Designing a minibinder against a Bacteroidota glyoxalase/bleomycin resistance protein/dioxygenase

The surface that the binder covered on this target, a glyoxalase/bleomycin resistance protein/dioxygenase from Bacteroidota, was built mainly of strands and loops. It mixed aromatic and aliphatic side chains with several acidic ones, and it took in the target's C-terminal tail. The binder was a 69-residue minibinder of three helices.

Target sequence: MKAIDIIMLPVKDRQQAKKFYLKLGFQIVLEAKDPHGEDWIQMGFPGHSTTISLAGFQGLICETEDIEKEIKQLKIDGIEVGKIDDTPWGRFAWLKDLDGNSVCLRQIVEKDFNTVF

Starting binder sequence: SIEEALRRIVERFSNEEIEKELEYLERETRRGYDRAKASGDEGFVAIYKGGFAVIPLLKRLAAEKRARQ

This is the structural model for those sequences.
């Protein structure tokens, strides 16, 4: 793993949490509603790639250069990892730490039309 | 920023290429979201929610480009 891209923060009210983080100096990186009307709110700082997402659960989305190689080593080290899902925004696989916190591996696939969030 | 990256893409590609990518993103995001939701996969539901969030921004930037032409 080479970076933490997104820190999922569990919040009760996404709009109120947004107001709080704006007061701390965070800026909106991406905000939209999904088809069910639920907010996606991603915030961070100019010039820095790590962001937060105001979410319904706790998790880390971490970048890896080679998700298959990374999973192979994690399994050798006794860490259980979920299946890889190939999406328009990269390859993803989830795991849990010893306390049940979610960790996601993300491999960004290079392409000309890059819509990574 | 995500918006800056998408602006560079929109300026680099033709209107037809952008429309094809939007159709692809909408189709694959809906398919993946429905699959994640049906299986109760909270992590992948969140991934596809992030993907859904990119689509309206890309649509807005594409529309702004067309208005300048």
């Amino acid at each position: 793993m080479k970076a933490i891209d997104i820190i999922m923060l569990p919040v009760k009210d996404r709009q109120q949490a947004k107001k709080f983080y704006l007061k701390l100096g965070f800026q909106i990186v991406l905000e939209a509603k999904d088809p069910h009307g639920e907010d996606w709110i991603q915030m961070g700082f100019p010039g820095h790639s790590t962001t937060i997402s105001l979410a319904g659960f706790q998790g880390l989305i971490c970048e890896t250069e080679d998700i298959e190689k990374e999973i192979k080593q994690l399994k050798i080290d006794g860490i259980e990892v979920g299946k890889i899902d190939d999406t328009p925004w990269g390859r993803f696989a989830w795991l849990k730490d010893l306390d049940g916190n979610s960790v996601c591996l993300r491999q960004i696939v290079e392409k000309d039309f890059n819509t990574v969030f | 920023s995500i918006e800056e990256a998408l602006r560079r893409i929109v300026e680099r590609f033709s209107n037809e290429e952008i429309e094809k990518e939007l159709e692809y993103l909408e189709r694959e995001t809906r398919r993946g979201y429905d699959r994640a939701k049906a299986s109760g996969d909270e992590g992948f539901v969140a991934i596809y929610k992030g993907g859904f969030a990119v689509i309206p921004l890309l649509k807005r930037l594409a529309a702004e480009k067309r208005a300048r032409q």

All structures and binding outcomes described here were predicted by computation, and none was measured in an assay. Each variant was made from the best design so far and compared with it.

1. The swap E21A shortened a glutamate in binder helix 2 that rested against target Phe113. Should this swap be made, the prediction ran, recognition of the target would deteriorate. Ala21 touched target Phe117 instead, and binder helix 1 lost contacts with the target's tail. The longer side chain may have helped position that tail, and Glu21 was kept.

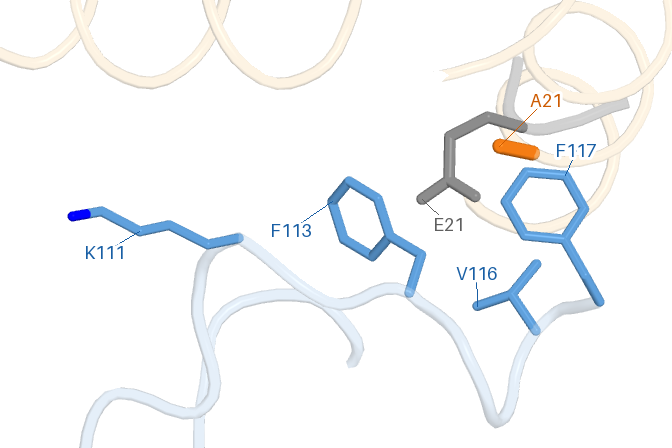
The E21A swap near target Phe113 and Phe117, with the old side chain in gray, the new one in orange and target residues in blue. These views use one predicted model apiece and draw its polar contacts as dashes; the description keeps to bonds found in a majority of the models.

2. In binder helix 3, P56Q replaced a proline that only grazed target Ala32. The takeaway for P56Q was that predicted binding improved. Gln56 settled against Ala32, and binder Ile47 gained contact with target Phe117. Proline lacks the backbone NH that a helix uses for hydrogen bonding, so a more regular helix may have contributed along with the closer fit. The swap was carried forward.

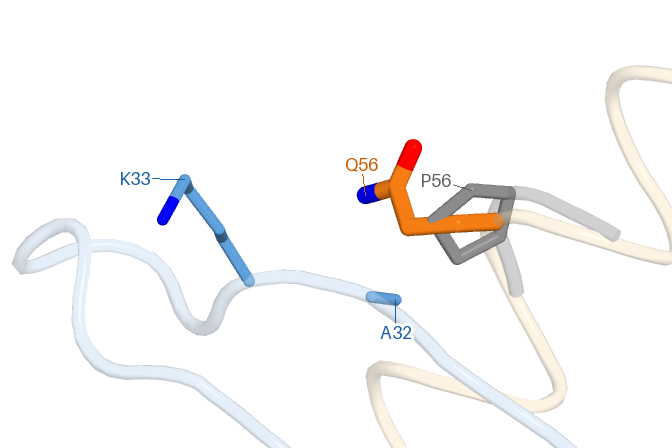
The P56Q swap beside target Ala32 and Lys33.

3. A53L enlarged a helix 3 alanine that lay against target Leu30 and Trp40. Given this swap, the variant was expected to fall far short of the best design so far in binding. Leu53 kept both partners and reached target Ala32, but binder Tyr33 lost its hydrogen bond and packing with target Asp34. The site probably had little spare room, so that extra bulk displaced neighboring contacts. Ala53 stayed.

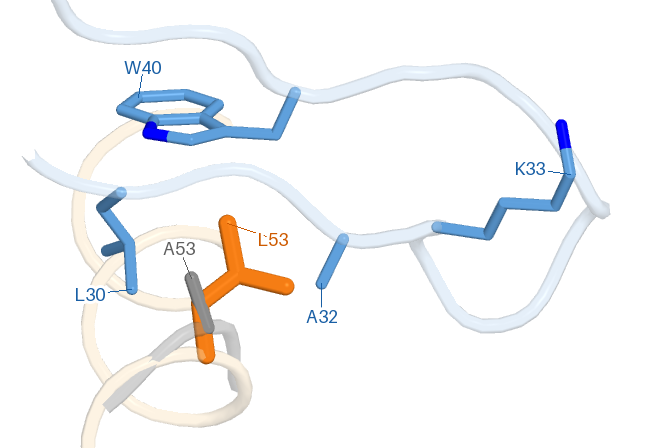
The A53L swap among target Leu30, Ala32 and Trp40.

4. L25A trimmed a helix 2 leucine that touched target Pro88 and Trp89. Introduced into the best design so far, it produced a loss in computed binding. Ala25 still met Trp89 but no longer reached Pro88. A methyl group likely covered too little of this nonpolar loop, and the leucine was retained.

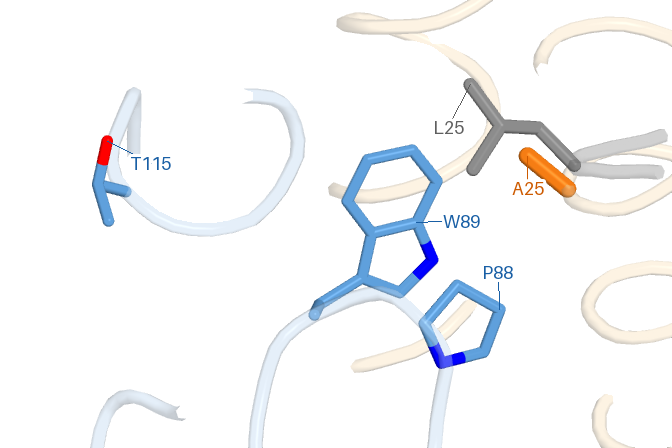
The L25A swap with target Pro88, Trp89 and Thr115.

5. V54I added a carbon to a helix 3 valine nestled among target Trp89, Thr115 and Phe117. The V54I variant lost predicted affinity. Ile54 kept Phe117 but exchanged the other partners for target Leu30, while binder Ile2 and Leu6 lost contacts with the tail. Since both side chains are hydrophobic and beta-branched, size was the likely problem. Val54 remained.

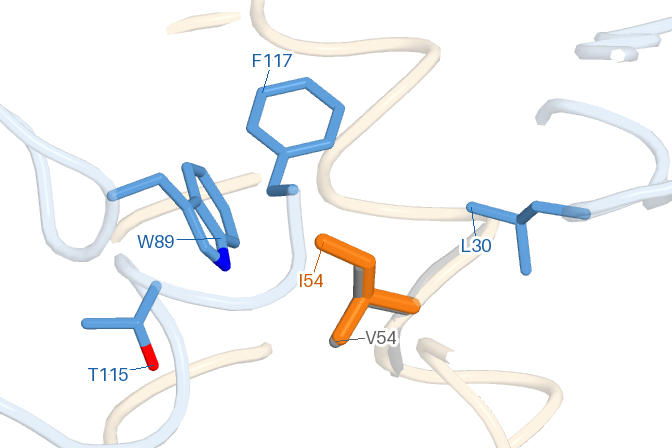
The V54I swap among target Leu30, Trp89, Thr115 and Phe117.

6. F13Y/Y33F added a hydroxyl to one ring and removed it from another. Phe13, in a binder loop, had touched target Asp112 and Phe113, while Tyr33, in helix 2, had hydrogen-bonded to target Asp34 and touched His36. Should both swaps be made, recognition was predicted to improve. Tyr13 kept its partners and added a hydrogen bond to the Asp112 backbone. Phe33 gave up its hydrogen bond but lay along target Asp34, Pro35 and His36. Either change could have supplied the gain, and both were carried forward.

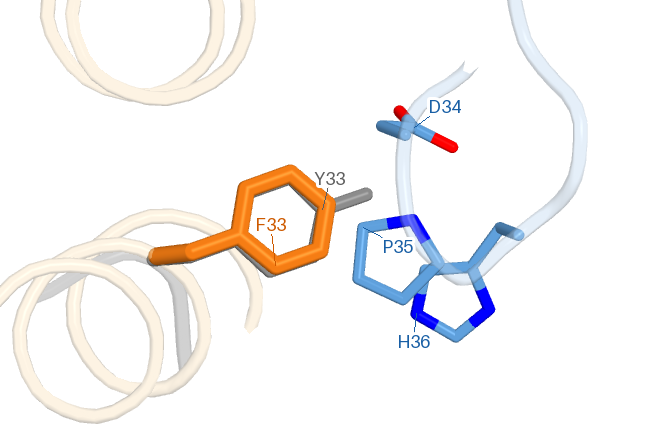
The Y33F swap beside target Asp34, Pro35 and His36.

7. I18E put a charge in place of a helix 2 isoleucine that contacted target Phe113. The takeaway was that modelled binding deteriorated. Glu18 still touched Phe113, and the hydrogen bond from binder Tyr13 moved from the backbone of target Asp112 to its side chain. A carboxylate was probably a poorer neighbor for the aromatic ring, and the swap was dropped.

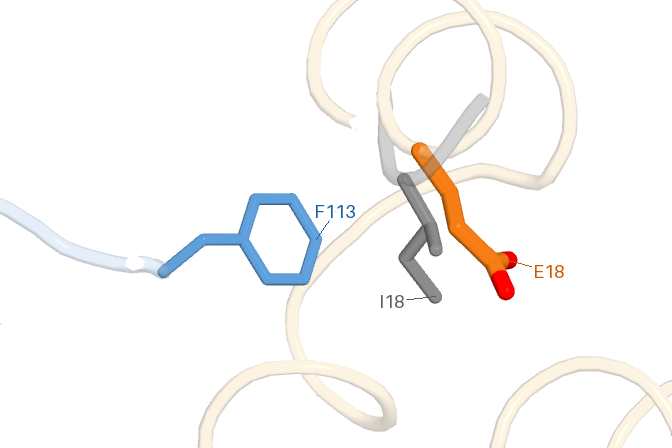
The I18E swap next to target Phe113.

8. I9L/G32L/F44N altered each binder helix. Ile9 had touched target Phe113, Gly32 had no lasting partner, and Phe44 had lain against target Asp85, Phe92 and Trp94. Given these swaps, the variant was expected to surpass the best design so far in binding. Leu9 kept Phe113, Leu32 reached target Thr87, and Asn44 hydrogen-bonded to Asp85 and Trp94, although binder Tyr48 lost its own bond to Asp85. The new packing, the new polar bonds or leucine's greater helix preference over glycine could each have helped. No swap was tested alone, and all three were carried forward.

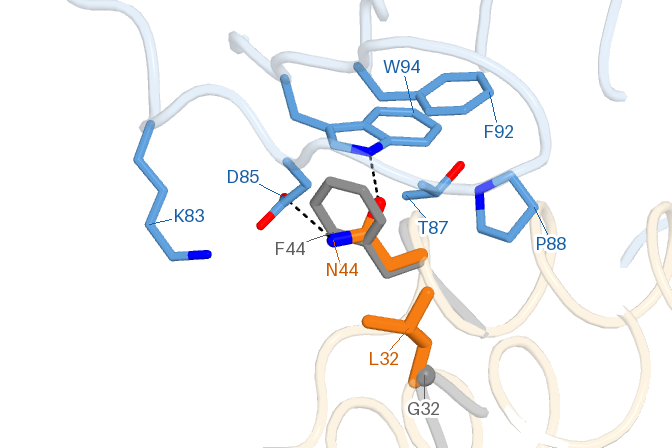
The F44N and G32L swaps with target Asp85, Thr87, Phe92 and Trp94.

9. I18T changed binder Ile18, which by now only brushed target Phe113. Introduced into the best design so far, it produced a predicted loss in binding. Thr18 touched Phe113 just as lightly, so its own contacts did not explain the result. Binder Tyr13 lost its bond to the target Asp112 backbone, which suggested an indirect effect. Ile18 was kept.

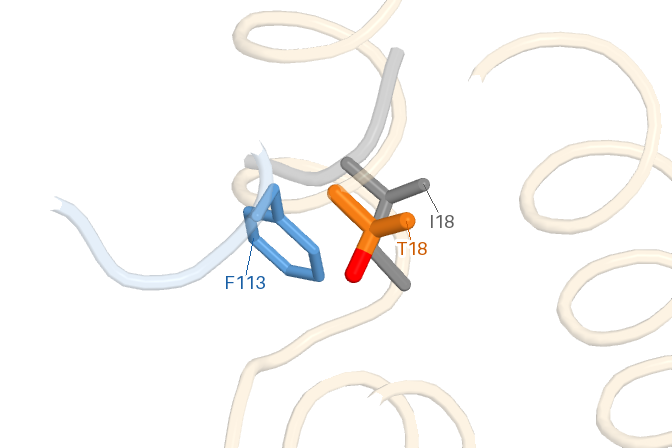
The I18T swap near target Phe113.

10. L32H placed an imidazole where binder Leu32 leaned on target Thr87. The L32H variant lost a great deal of computed affinity. His32 kept Thr87 and even hydrogen-bonded to target Asp85 and the Asp86 backbone, but the adjacent binder Phe33 came away from target Asp34 and Pro35. Polar groups must shed water to pair up, and the new bonds probably did not repay that cost and the lost packing. Leu32 stayed.

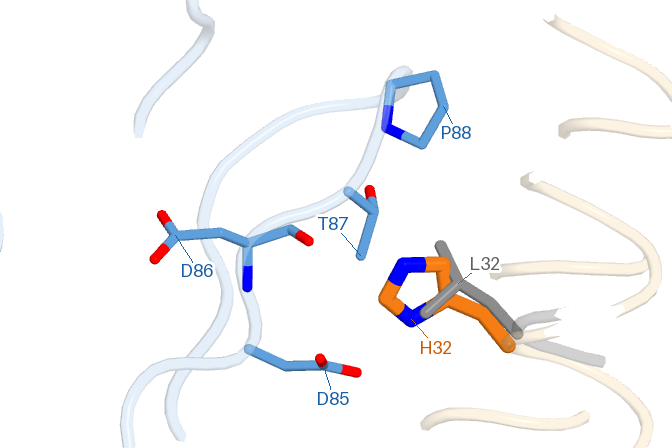
The L32H swap with target Asp85, Asp86 and Thr87.

11. N44L/F52H changed helix 3 at Asn44, which hydrogen-bonded to target Asp85 and Trp94, and at Phe52, which covered target Asp34 and Pro35. Should the pair be introduced, recognition was expected to deteriorate. Leu44 touched Asp85 without either hydrogen bond, whereas His52 kept its partners and bonded to the backbone of target Lys33. The missing bonds at position 44 were a plausible cause, though the more polar ring at 52 could also have mattered. Neither swap was kept.

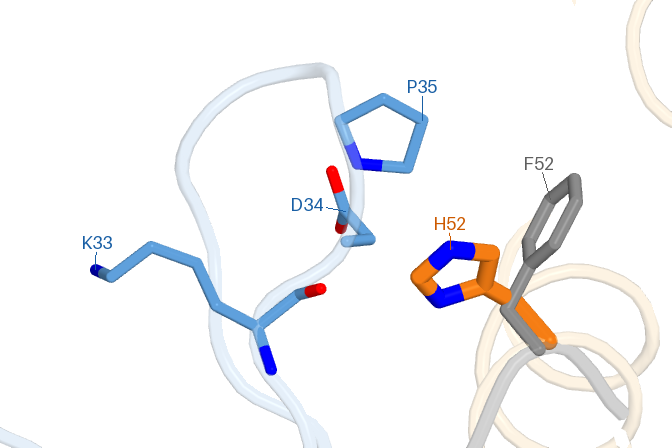
The F52H swap beside target Lys33, Asp34 and Pro35.

12. I47K replaced a helix 3 isoleucine seated on target Phe92 and Trp94. The takeaway was that predicted binding deteriorated sharply. Lys47 held on to Phe92 alone, and binder Tyr13 and Phe33 lost contacts elsewhere. Placing a charge in an aromatic patch without an acidic partner was probably costly, and Ile47 remained.

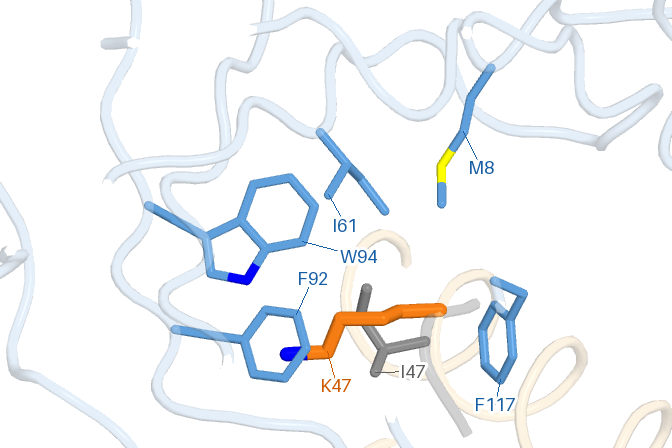
The I47K swap among target Ile61, Phe92, Trp94 and Phe117.

13. L25F/L32T/I47Y changed binder Leu25, which touched target Trp89; Leu32, which touched target Thr87; and Ile47, which touched target Phe92 and Trp94. Given these swaps, the variant was expected to bind far less well than the best design so far. Phe25 spread onto target Pro88, Phe113 and Asn114, and Thr32 kept Thr87. Tyr47 left Trp94, reached target Ile6, Ile61 and Phe117, and hydrogen-bonded to target Arg106. Meanwhile binder Tyr13 and Phe33 lost contacts. The larger rings may have shifted the fit, but no single swap could be blamed, and all were dropped.

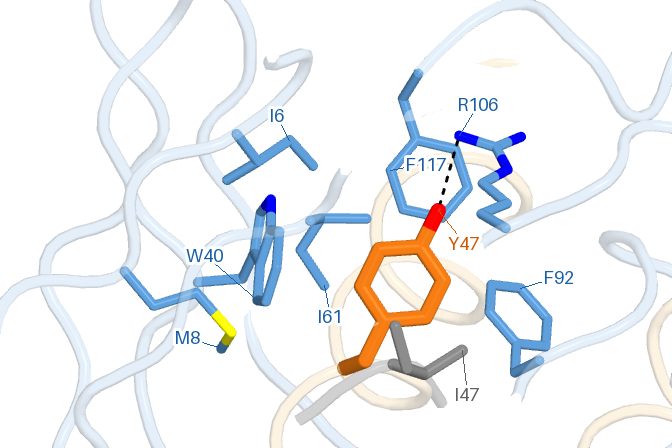
The I47Y swap with target Ile6, Ile61, Phe92, Arg106 and Phe117.

14. K49H/F52L altered binder Lys49, which formed a salt bridge with target Glu38, touched Asp34 and Trp40, and sat near the like-charged Arg14. It also removed the binder Phe52 ring from target Asp34 and Pro35. Introduced together, the swaps produced a loss in modelled binding. His49 hydrogen-bonded to target Arg14, Asp34 and the Asp39 backbone, but the salt bridge vanished and Leu52 scarcely reached its partners. Either loss may have outweighed the relief of charge repulsion, and the pair was set aside.

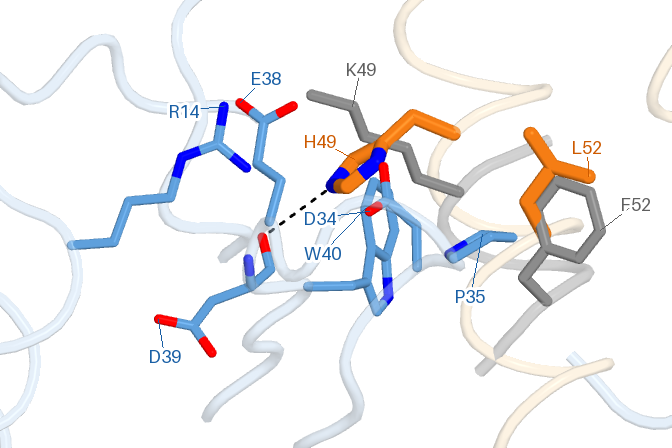
The K49H and F52L swaps with target Arg14, Asp34, Pro35, Glu38 and Trp40.

15. A46I/L57M changed helix 3 at Ala46, against target Phe57, and at Leu57, against target Leu30. This variant was predicted to lose affinity. Ile46 added contacts with target Met8 and Trp40, and Met57 kept Leu30, but binder Lys49 lost its packing against target Glu38, as did binder Phe33 against target Asp34. Crowding at position 46 or methionine's flexibility might have been responsible. Neither swap was retained.

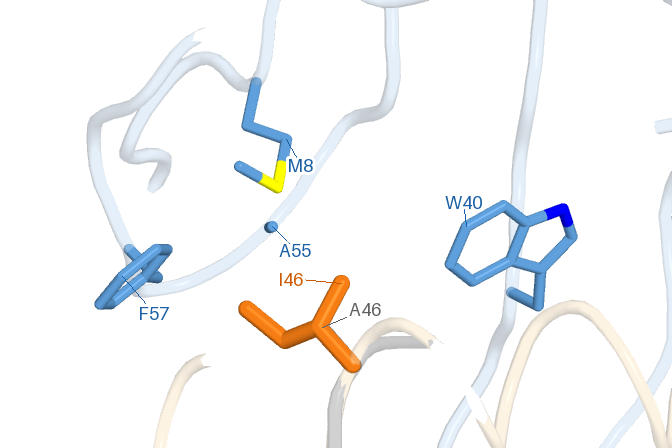
The A46I swap among target Met8, Trp40 and Phe57.

16. L25M/R30W changed helix 2 at Leu25, which met target Trp89, and at Arg30, which met target Pro35. Should both be made, recognition was predicted to deteriorate greatly. Met25 added target Phe113 and Trp30 added target His36, yet binder Phe33 lost target Asp34 and Pro35, and binder Tyr13 lost its bond to the target backbone. The tryptophan may have competed with Phe33 for the same loop, though its effect was not isolated. The pair was dropped.

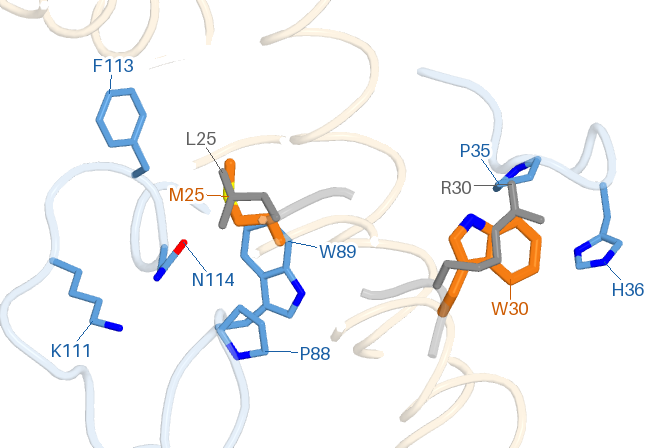
The L25M and R30W swaps with target Pro35, His36, Trp89 and Phe113.

17. F52E put a carboxylate where binder Phe52 covered target Asp34 and Pro35. The takeaway was a large fall in computed binding. Glu52 found no stable partner, and binder Phe33 lost target Asp34, Pro35 and His36. Removing the ring and bringing a negative charge near Asp34 probably released this loop. Phe52 was kept.

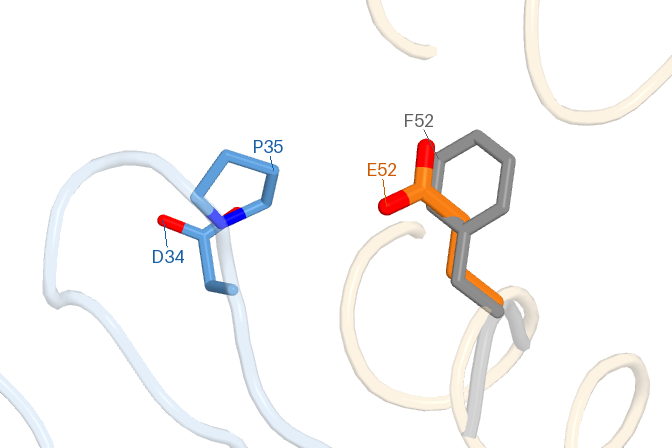
The F52E swap beside target Asp34 and Pro35.

18. E42R/G51R placed arginines in helix 3, where Glu42 touched target Phe57 and Gly51 lay just within reach of target Trp89 and Phe117. Given these swaps, the variant was expected to fall far short of the best design so far in binding. Arg42 kept Phe57 and bonded to the backbone of target Gly56. Arg51 pressed against Trp89 and Phe117 close to target Arg106, and other binder contacts with the tail were lost. Crowding and repulsion at position 51 offered a likely explanation, although Arg42 could not be ruled out. Neither was kept.

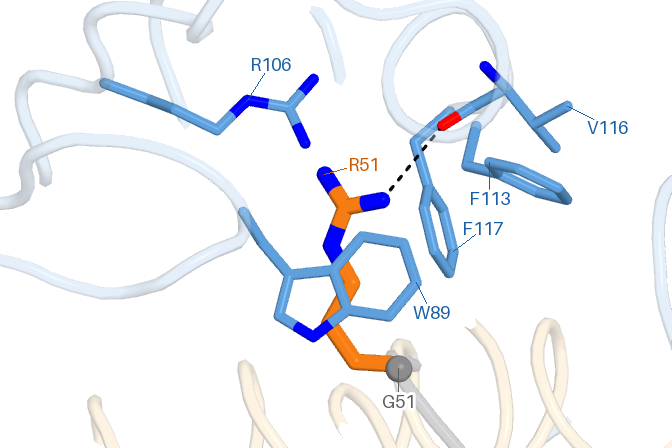
The G51R swap with target Trp89, Arg106 and Phe117.

The best design overall was variant 8, which carried I9L/F13Y/G32L/Y33F/F44N/P56Q relative to the start. It was predicted to bind far better than the starting design, and its interface was modelled with confidence.

Final binder sequence: SIEEALRRLVERYSNEEIEKELEYLERETRRLFDRAKASGDEGNVAIYKGGFAVIQLLKRLAAEKRARQ

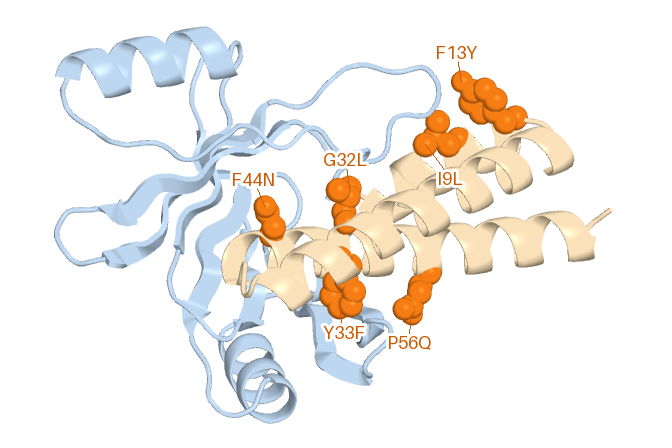
The whole final complex, with the target in pale blue, the binder in pale orange and the side chains that differ from the start as orange spheres.

Along binder helix 3, the predictions favored closely fitted nonpolar side chains: Ile47 on target Phe92 and Trp94, a small Ala53 on target Leu30 and Trp40, and Val54 between target Trp89 and the tail. The target loop from Asp34 to His36 was best covered by aromatic rings, binder Phe33 and Phe52. In helix 2, the favored design set Leu25 and Leu32 against target Trp89 and Thr87 respectively, and kept Ile18 and Glu21 near target Phe113.

Polar groups in the favored design had specific partners. Binder Gln56 met target Ala32 and the Lys33 backbone, binder Tyr13 the target Asp112 backbone, binder Asn44 target Asp85 and Trp94, and binder Lys49 target Glu38. Of these, only Gln56 was tested alone. The predictions disfavored extra bulk at binder positions 53 and 54, alanine at 21 or 25, polar replacements at 18, histidine at 32, a positive charge at 47 and a negative one at 52. Added contacts were often accompanied by weaker predicted binding when the binder's hold on the target's Asp34 loop or tail loosened at the same time.